Interviewer: The target is a PAAR domain-containing protein from Aquitalea.

Target sequence: MSRYAIRQHDSLTGGGEVLDVIPDGPVVEGIGLSFVGGKAKCFRCGQVGTIVADGPRGSVGGLNGYTVALNNDLVMCHCPVPPRLLHSSTAWQVD

Starting minibinder: GNGGAAAAEASRLVSMDEFIDRIVRHIREEHGVDIPSEAAAKRIVREHIRKHMPGVESTERNARAIAQLIAGKVRRRLRALQ

The predicted pose of the binder on its target:
């Protein structure tokens, strides 16, 4: 199943914003890709959480030592049910 | 330092043909893929971009990242053509 890369400013379920990008990483439609271990702000609980990988990632290797964040990855904030990342672009699909 | 010039080059847009050439070069040189047919490798790369990455910016930064992402797929597809 293919998944889509998450970019800076992408939202979370329940509201939020991805904050971090891969340093010197790929840029998609003017916005850099984010990564597992990067930060995202959750608007539901108000905390900055950490992006955690969830689900299959295909044959993706690291990019400059970073793992690309994908749609439906989790954000470890303070919510009882961790929110998930929502992609806004389909221009970078990961098998 | 020289970081500004390198960053500007990494962000410069090139033609789609040059973009594909750079991706194939990175696949061969940085990821060690044997490429017995350059034309076949370019077709595989072009098809991948068209299908999965329409509108991706044709920068050196993206070419290196795409090469890293798809090198294994290109290797497998080239081997299947033998």
């Amino acid at each position: 199943m293919s998944r889509y890369a998450i970019r800076q400013h992408d939202s979370l379920t329940g509201g939020g914003e991805v904050l971090d990008v891969i340093p010197d990483g790929p840029v998609v439609e003017g916005i850099g890709l984010s990564f597992v271990g990067g930060k995202a702000k959750c608007f539901r609980c108000g905390q900055v959480g950490t992006i955690v990988a969830d689900g299959p990632r295909g044959s993706v290797g690291g990019l400059n030592g970073y793992t690309v964040a994908l749609n439906n990855d989790l954000v470890m904030c303070h919510c009882p049910v961790p929110p998930r990342l929502l992609h806004s672009s389909t221009a970078w699909q990961v098998d | 330092g020289n970081g500004g010039a390198a960053a500007a080059e990494a962000s410069r847009l090139v033609s789609m043909d040059e973009f594909i050439d750079r991706i194939v070069r990175h696949i061969r040189e940085e990821h060690g893929v044997d490429i017995p047919s350059e034309a076949a490798a370019k077709r595989i790369v072009r098809e991948h971009i068209r299908k999965h990455m329409p509108g991706v910016e044709s920068t050196e930064r993206n070419a290196r990242a795409i090469a890293q992402l798809i090198a294994g797929k290109v290797r497998r597809r080239l081997r299947a053509l033998q």

Designer: Every structure and outcome here is a computed prediction, with no lab measurement behind it.

Interviewer: Would you expect the binder change p.Pro54Glu to loosen its hold on the target?

Designer: No, it is predicted to tighten it, making this the current lead. Both loop residues only graze target Ala91, but binder Val56 now meets target Ala91 and binder Arg61 meets target Val27, while binder Ala65 leaves target Trp92. Removing the rigid proline may let the loop settle differently.

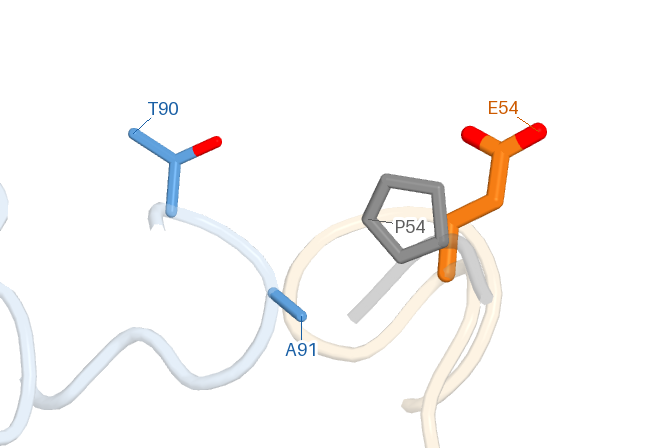
The p.Pro54Glu change beside target Thr90 and Ala91, with the old side chain gray, the new one orange and target residues blue. These views use one predicted model apiece and draw its polar contacts as dashes; some don't hold up in repeat predictions, and the text doesn't count them.

Interviewer: How is the thermodynamic favourability of binding affected by p.His52Arg/p.Leu69Met?

Designer: It rises greatly in the prediction, and both changes carry forward. Arg52, in binder helix 3, keeps a backbone hydrogen bond to target Gln93, adding contact with target Ser2 and a salt bridge to Asp95. In helix 4, flexible Met69 reaches target Val60 as well as Trp92. Either change could be responsible.

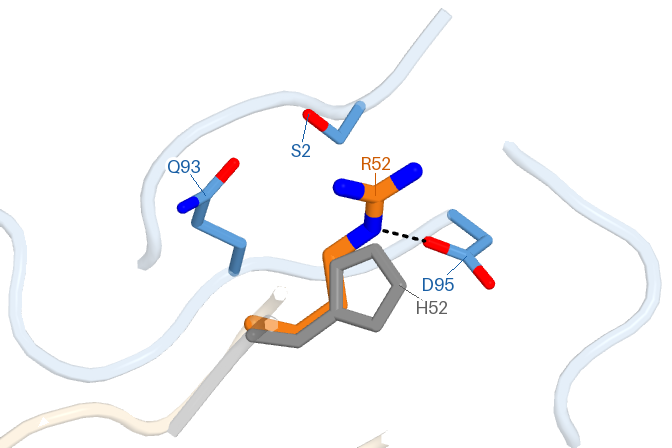
The p.His52Arg change with target Ser2, Gln93 and Asp95.

Interviewer: Is p.Arg52Asn/p.Met69His harmful or helpful to the complex?

Designer: Helpful, as modelled, and this becomes the current lead. Asn52 trades the salt bridge for a hydrogen bond to target Asp95. His69 keeps methionine's contacts, adds target Leu63, and hydrogen-bonds to target Trp92 and the Gly61 backbone. Binder Arg76 gains a bond to the target's Ser59 backbone, while binder Gln68 loses one to Gly62. A ring that both packs and hydrogen-bonds plausibly suits this loop, though neither change is isolated.

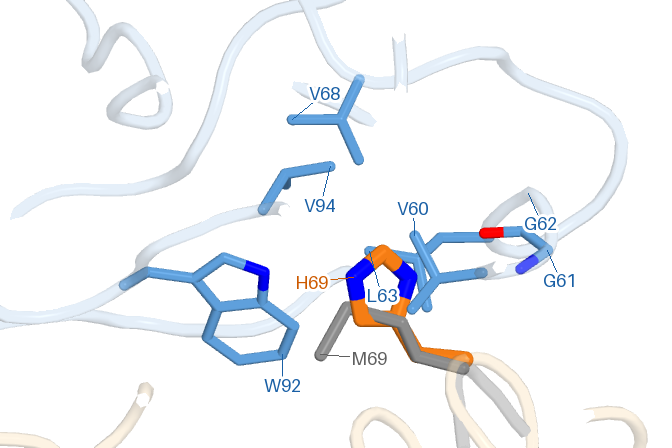
The p.Met69His change among target Val60, Gly61, Leu63 and Trp92.

Interviewer: What happens to binding if we go with p.Asn62Val/p.Lys73Glu?

Designer: Predicted binding gets much weaker, with no reliable placement of the binder. In helix 4, Asn62 rests on target Pro26 and hydrogen-bonds to the Val27 backbone, which valine's side chain cannot do. Glu73 also puts negative charge where lysine grazes target Asp95, so either could hurt.

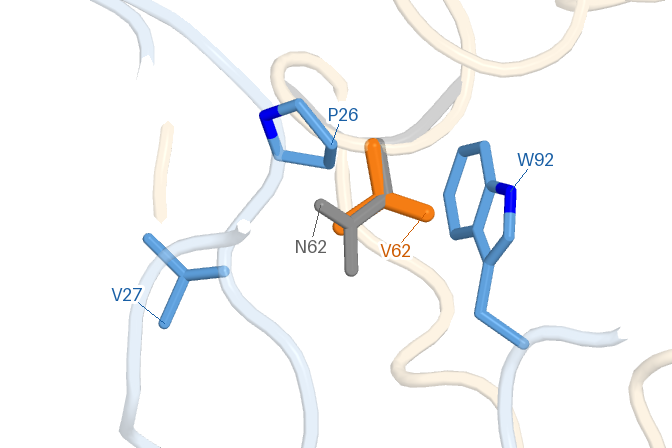
The p.Asn62Val change overlaid on the earlier pose, with target Pro26, Val27 and Trp92.

Interviewer: What consequence does p.Val56Phe/p.Glu57Leu have for binding?

Designer: Computed binding becomes far weaker, and the pose is uncertain. In the current lead's loop, Val56 sits against target Ala91 and Trp92, while Glu57 touches target Val28 and hydrogen-bonds to the Glu29 and Gly30 backbone. Phenylalanine may be too bulky, and leucine's side chain cannot hydrogen-bond.

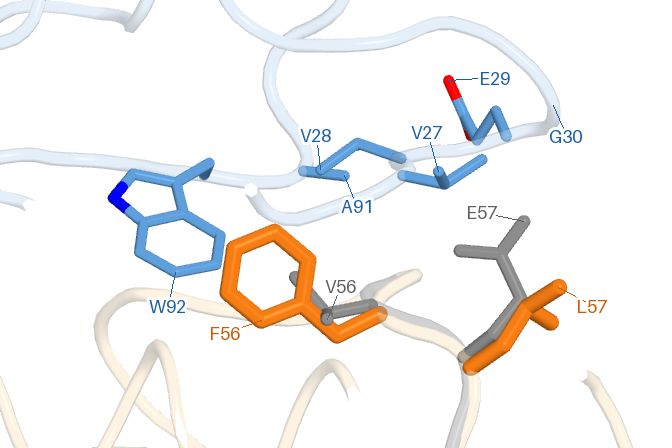
The p.Val56Phe/p.Glu57Leu changes overlaid on the earlier pose, with target Val27 to Gly30, Ala91 and Trp92.

Interviewer: Would you expect p.Ala65Val/p.Lys73Glu to loosen the hold?

Designer: Yes, the modelled hold loosens greatly. Val65, in helix 4, touches target Gly25 as well as Pro26, but binder Arg61 leaves Pro26 and binder His69 loses its bond to target Trp92. The branched valine may crowd the helix. Glu73 only brushes target Val60, yet its charge reversal remains a suspect.

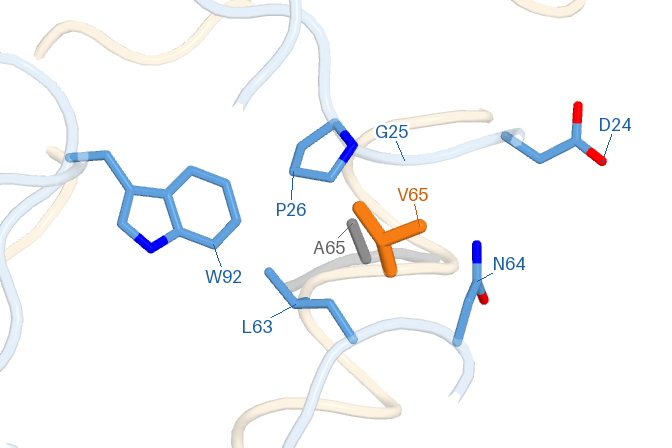
The p.Ala65Val change near target Gly25, Pro26, Leu63 and Trp92.

Interviewer: How does p.Val56Leu/p.Arg76His affect the favourability of binding?

Designer: It is essentially unaffected in the prediction, so the current lead stays. Leu56 keeps target Trp92 and swaps Ala91 for Val28. His76, in helix 4, loses the bond to target Ser59. New contacts, including a salt bridge from binder Lys73 to target Asp95, may compensate.

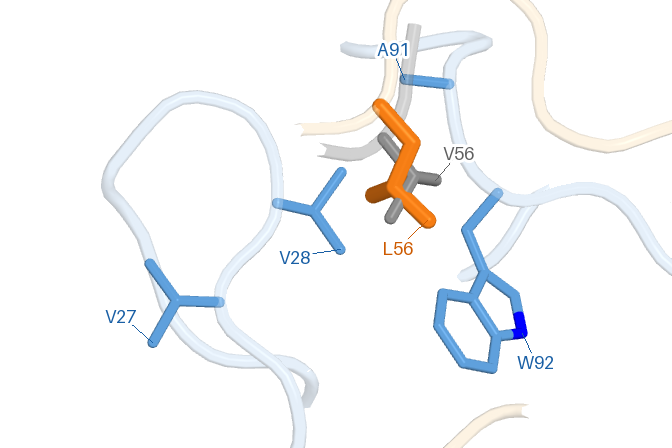
The p.Val56Leu change with target Val27, Val28, Ala91 and Trp92.

Interviewer: Is p.His48Asp harmful or helpful?

Designer: Neither; it is predicted to be roughly neutral. His48, in helix 3, hardly reaches the target. Aspartate puts a like charge near target Asp95, but binder Lys73 gains a salt bridge to that residue, perhaps offsetting the repulsion.

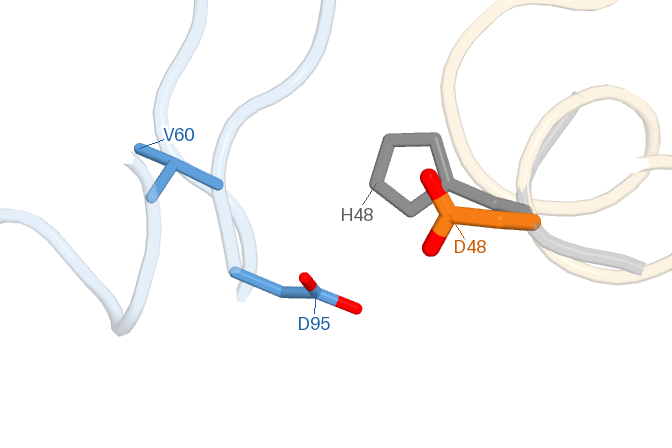
The p.His48Asp change near target Val60 and Asp95.

Interviewer: What happens if we go with p.Gln68Tyr?

Designer: Predicted binding gets much weaker. Gln68, in helix 4, lies against target Leu63 and hydrogen-bonds to the Asn64 backbone. Tyrosine spreads over target Gly62 to Asn64 and bonds to the Gly65 backbone instead. These contacts don't explain the loss, though the ring may fit the loop poorly.

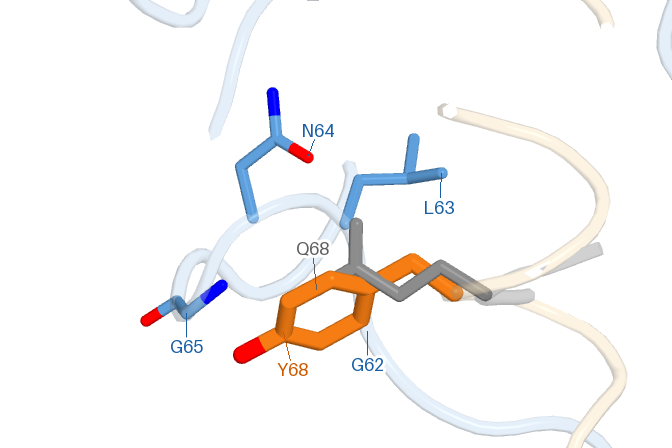
The p.Gln68Tyr change beside target Gly62 to Gly65.

Interviewer: What consequence does p.His69Met/p.Ile70Leu have?

Designer: Modelled binding becomes weaker. Met69 retains only packing against target Trp92, losing histidine's hydrogen bonds, and binder Arg76 releases target Ser59. Binder position 70 makes little contact either way, so losing histidine seems the likelier cause.

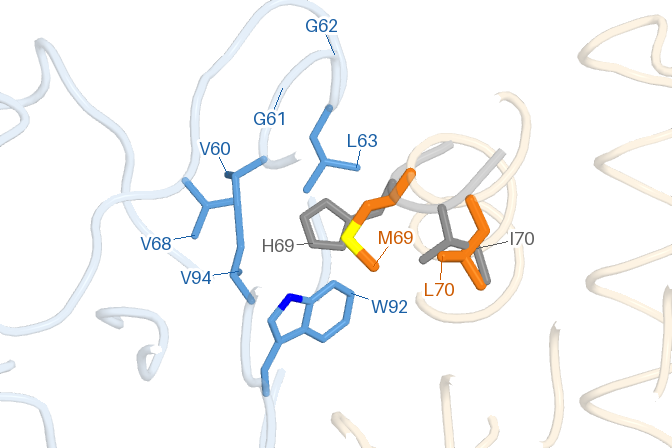
The p.His69Met/p.Ile70Leu changes with target Val60 to Leu63 and Trp92.

Interviewer: Would you expect p.Asn52Phe/p.Gln68Ile to loosen the hold?

Designer: Yes, the predicted hold loosens sharply. Both hydrophobic replacements still touch the target, but the hydrogen bonds to its Asp95 and Asn64 disappear. Binder His69 also loses its contact with target Leu63 and its bond to Trp92, suggesting a disturbance beyond the changed sites.

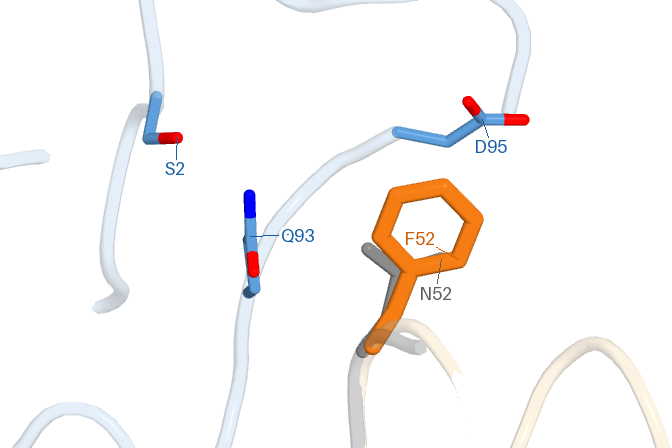
The p.Asn52Phe change with target Ser2, Gln93 and Asp95.

Interviewer: How is the favourability of binding affected by p.Asn52Ser/p.Ala65Tyr?

Designer: It falls steeply in the prediction. Ser52 keeps asparagine's hydrogen bonds but stops packing against target Gln93. Tyr65 reaches across target Asp24 to Pro26, Leu63 and Asn64, while binder Arg61 loses its bond to target Gly25. Despite the added contacts, the ring may be too large here.

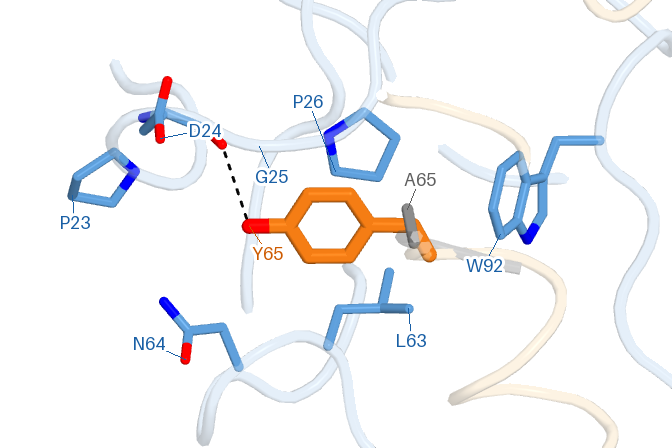
The p.Ala65Tyr change among target Asp24 to Pro26, Leu63 and Asn64.

Interviewer: Is p.Ala65Gly harmful or helpful to the complex?

Designer: Roughly neutral, as computed. Glycine gives up most of alanine's contact with target Pro26, while binder Gln68 and Arg76 add hydrogen bonds to target Asn64 and Ser59, respectively. The methyl group appears dispensable.

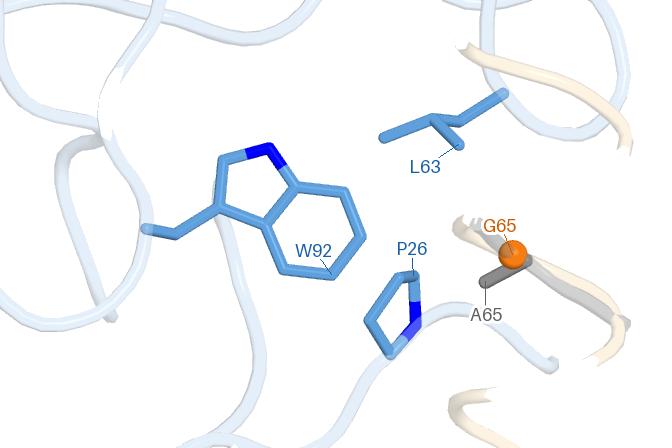
The p.Ala65Gly change near target Pro26, Leu63 and Trp92.

Interviewer: What happens to binding with p.Glu57Lys/p.Ala65Gln?

Designer: It is predicted to get far weaker, and no dependable pose emerges. Lysine cannot accept hydrogen bonds from the target's Glu29 and Gly30 backbone as glutamate can, and glutamine may crowd target Pro26. Their effects cannot be separated.

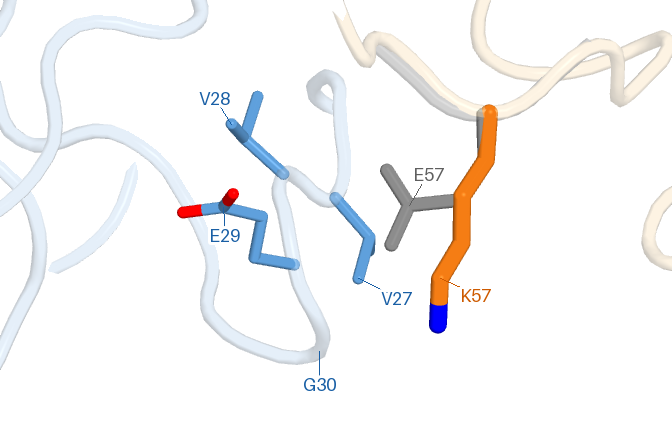
The p.Glu57Lys change overlaid on the earlier pose, beside target Val27 to Gly30.

Interviewer: What consequence does p.Asn52Ser/p.Glu57Gln have?

Designer: Computed binding becomes much weaker, leaving the binder's placement unclear. Glutamine keeps glutamate's size without its charge, so the target backbone at Glu29 and Gly30 may prefer a carboxylate. Ser52 could also contribute, since it is never tried alone.

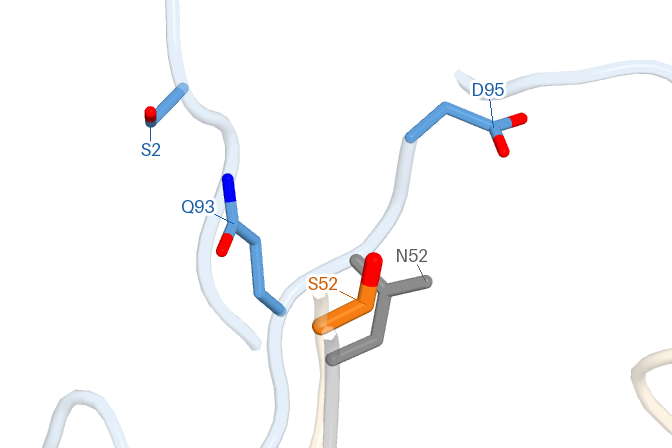
The p.Asn52Ser change with target Ser2, Gln93 and Asp95.

Interviewer: Would you expect p.Gly55Ala/p.Val56Ala to loosen the hold?

Designer: Yes, severely in the prediction, with no trustworthy pose. Gly55 scarcely meets the target but may permit a loop shape that alanine resists. Shortening Val56 probably also removes packing against target Ala91 and Trp92.

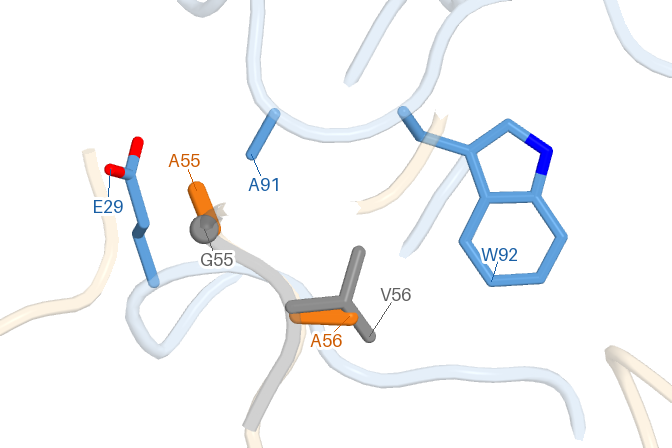
The p.Gly55Ala/p.Val56Ala changes overlaid on the earlier pose, with target Glu29, Ala91 and Trp92.

Interviewer: How does p.Met53Lys/p.Ile70Leu affect the favourability of binding?

Designer: Predicted favourability drops greatly, and the binder cannot be placed reliably. Met53, in the binder's loop, lies against target Trp92, where burying lysine's charge could be costly. Binder Ile70 is peripheral, though its replacement may contribute.

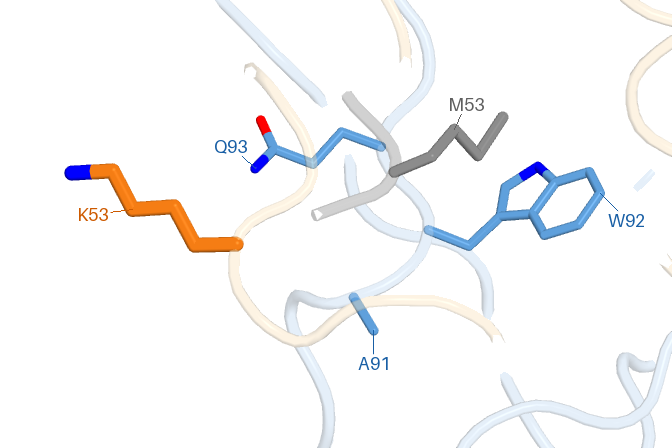
The p.Met53Lys change overlaid on the earlier pose, with target Ala91, Trp92 and Gln93.

Interviewer: Is p.Asn52Leu harmful or helpful?

Designer: Neither, as modelled. Leucine keeps the backbone bond and packing with target Gln93, and rests against Asp95 without hydrogen-bonding. That bond seems optional, although a new one from binder Gln68 to target Asn64 may compensate.

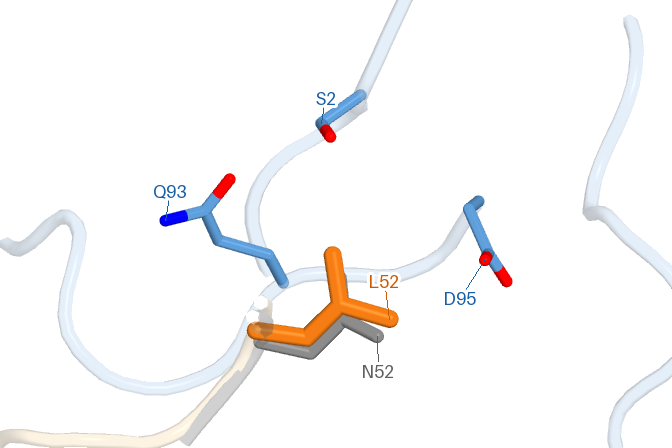
The p.Asn52Leu change with target Ser2, Gln93 and Asp95.

Interviewer: What happens if we go with p.Lys51Met/p.Asn52Gly?

Designer: Predicted binding gets much weaker. Met51 loses lysine's salt bridge to target Asp95, and Gly52 keeps only the backbone bond to target Gln93. Neither now engages Asp95, and glycine may also destabilize helix 3.

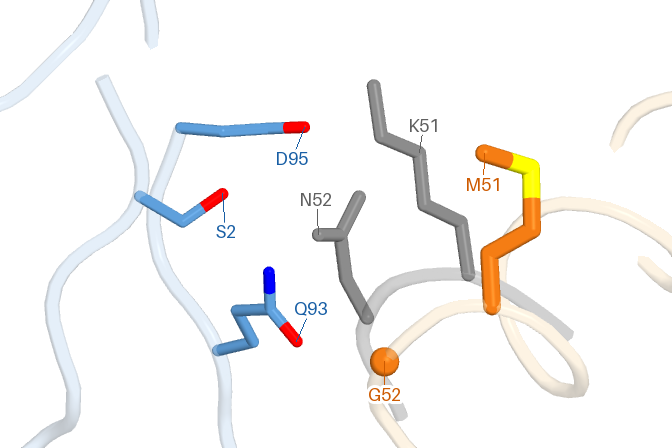
The p.Lys51Met/p.Asn52Gly changes with target Ser2, Gln93 and Asp95.

Interviewer: Which design is best overall?

Designer: The one carrying p.His52Asn/p.Pro54Glu/p.Leu69His relative to the start. It is predicted to bind far better, with a confidently modelled interface.

Final sequence: GNGGAAAAEASRLVSMDEFIDRIVRHIREEHGVDIPSEAAAKRIVREHIRKNMEGVESTERNARAIAQHIAGKVRRRLRALQ

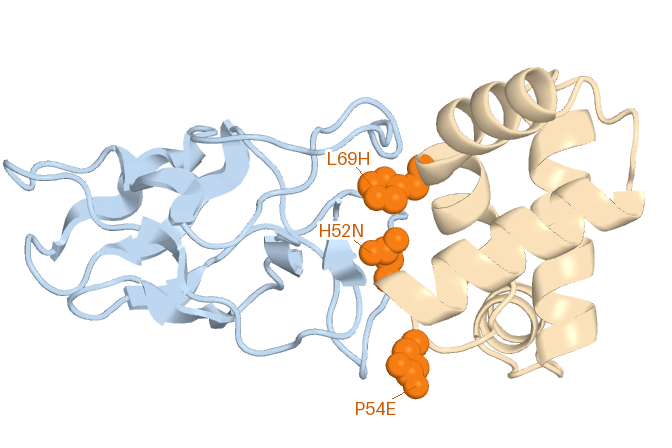
The final complex, with the target pale blue, the binder pale orange and side chains that differ from the start as orange spheres.

Interviewer: What does this target want from a binder?

Designer: The predictions favor hydrophobic side chains around target Trp92, supplied by binder Met53, Val56 and Ile66, with His69 both packing there and hydrogen-bonding to target Gly61. They favor polar partners for the target's loop backbones: binder Glu57, Arg61 and Asn62 along target Gly25 to Gly30, and binder Gln68 at target Asn64. Binder position 52 pairs its backbone with target Gln93 and accepts asparagine or leucine, while binder Lys51 offers target Asp95 a positive charge. In the binder, glutamate is preferred over proline at 54, and alanine or glycine suits 65.

The clearest thing to avoid is tyrosine at binder position 68. Less certainly, because the evidence comes from paired changes, the predictions disfavor enlarging 65, replacing Glu57 or Asn62, charging 53, reversing the charge at 73, putting phenylalanine or alanine at 56, and stripping the side-chain contacts from 51 and 52 together.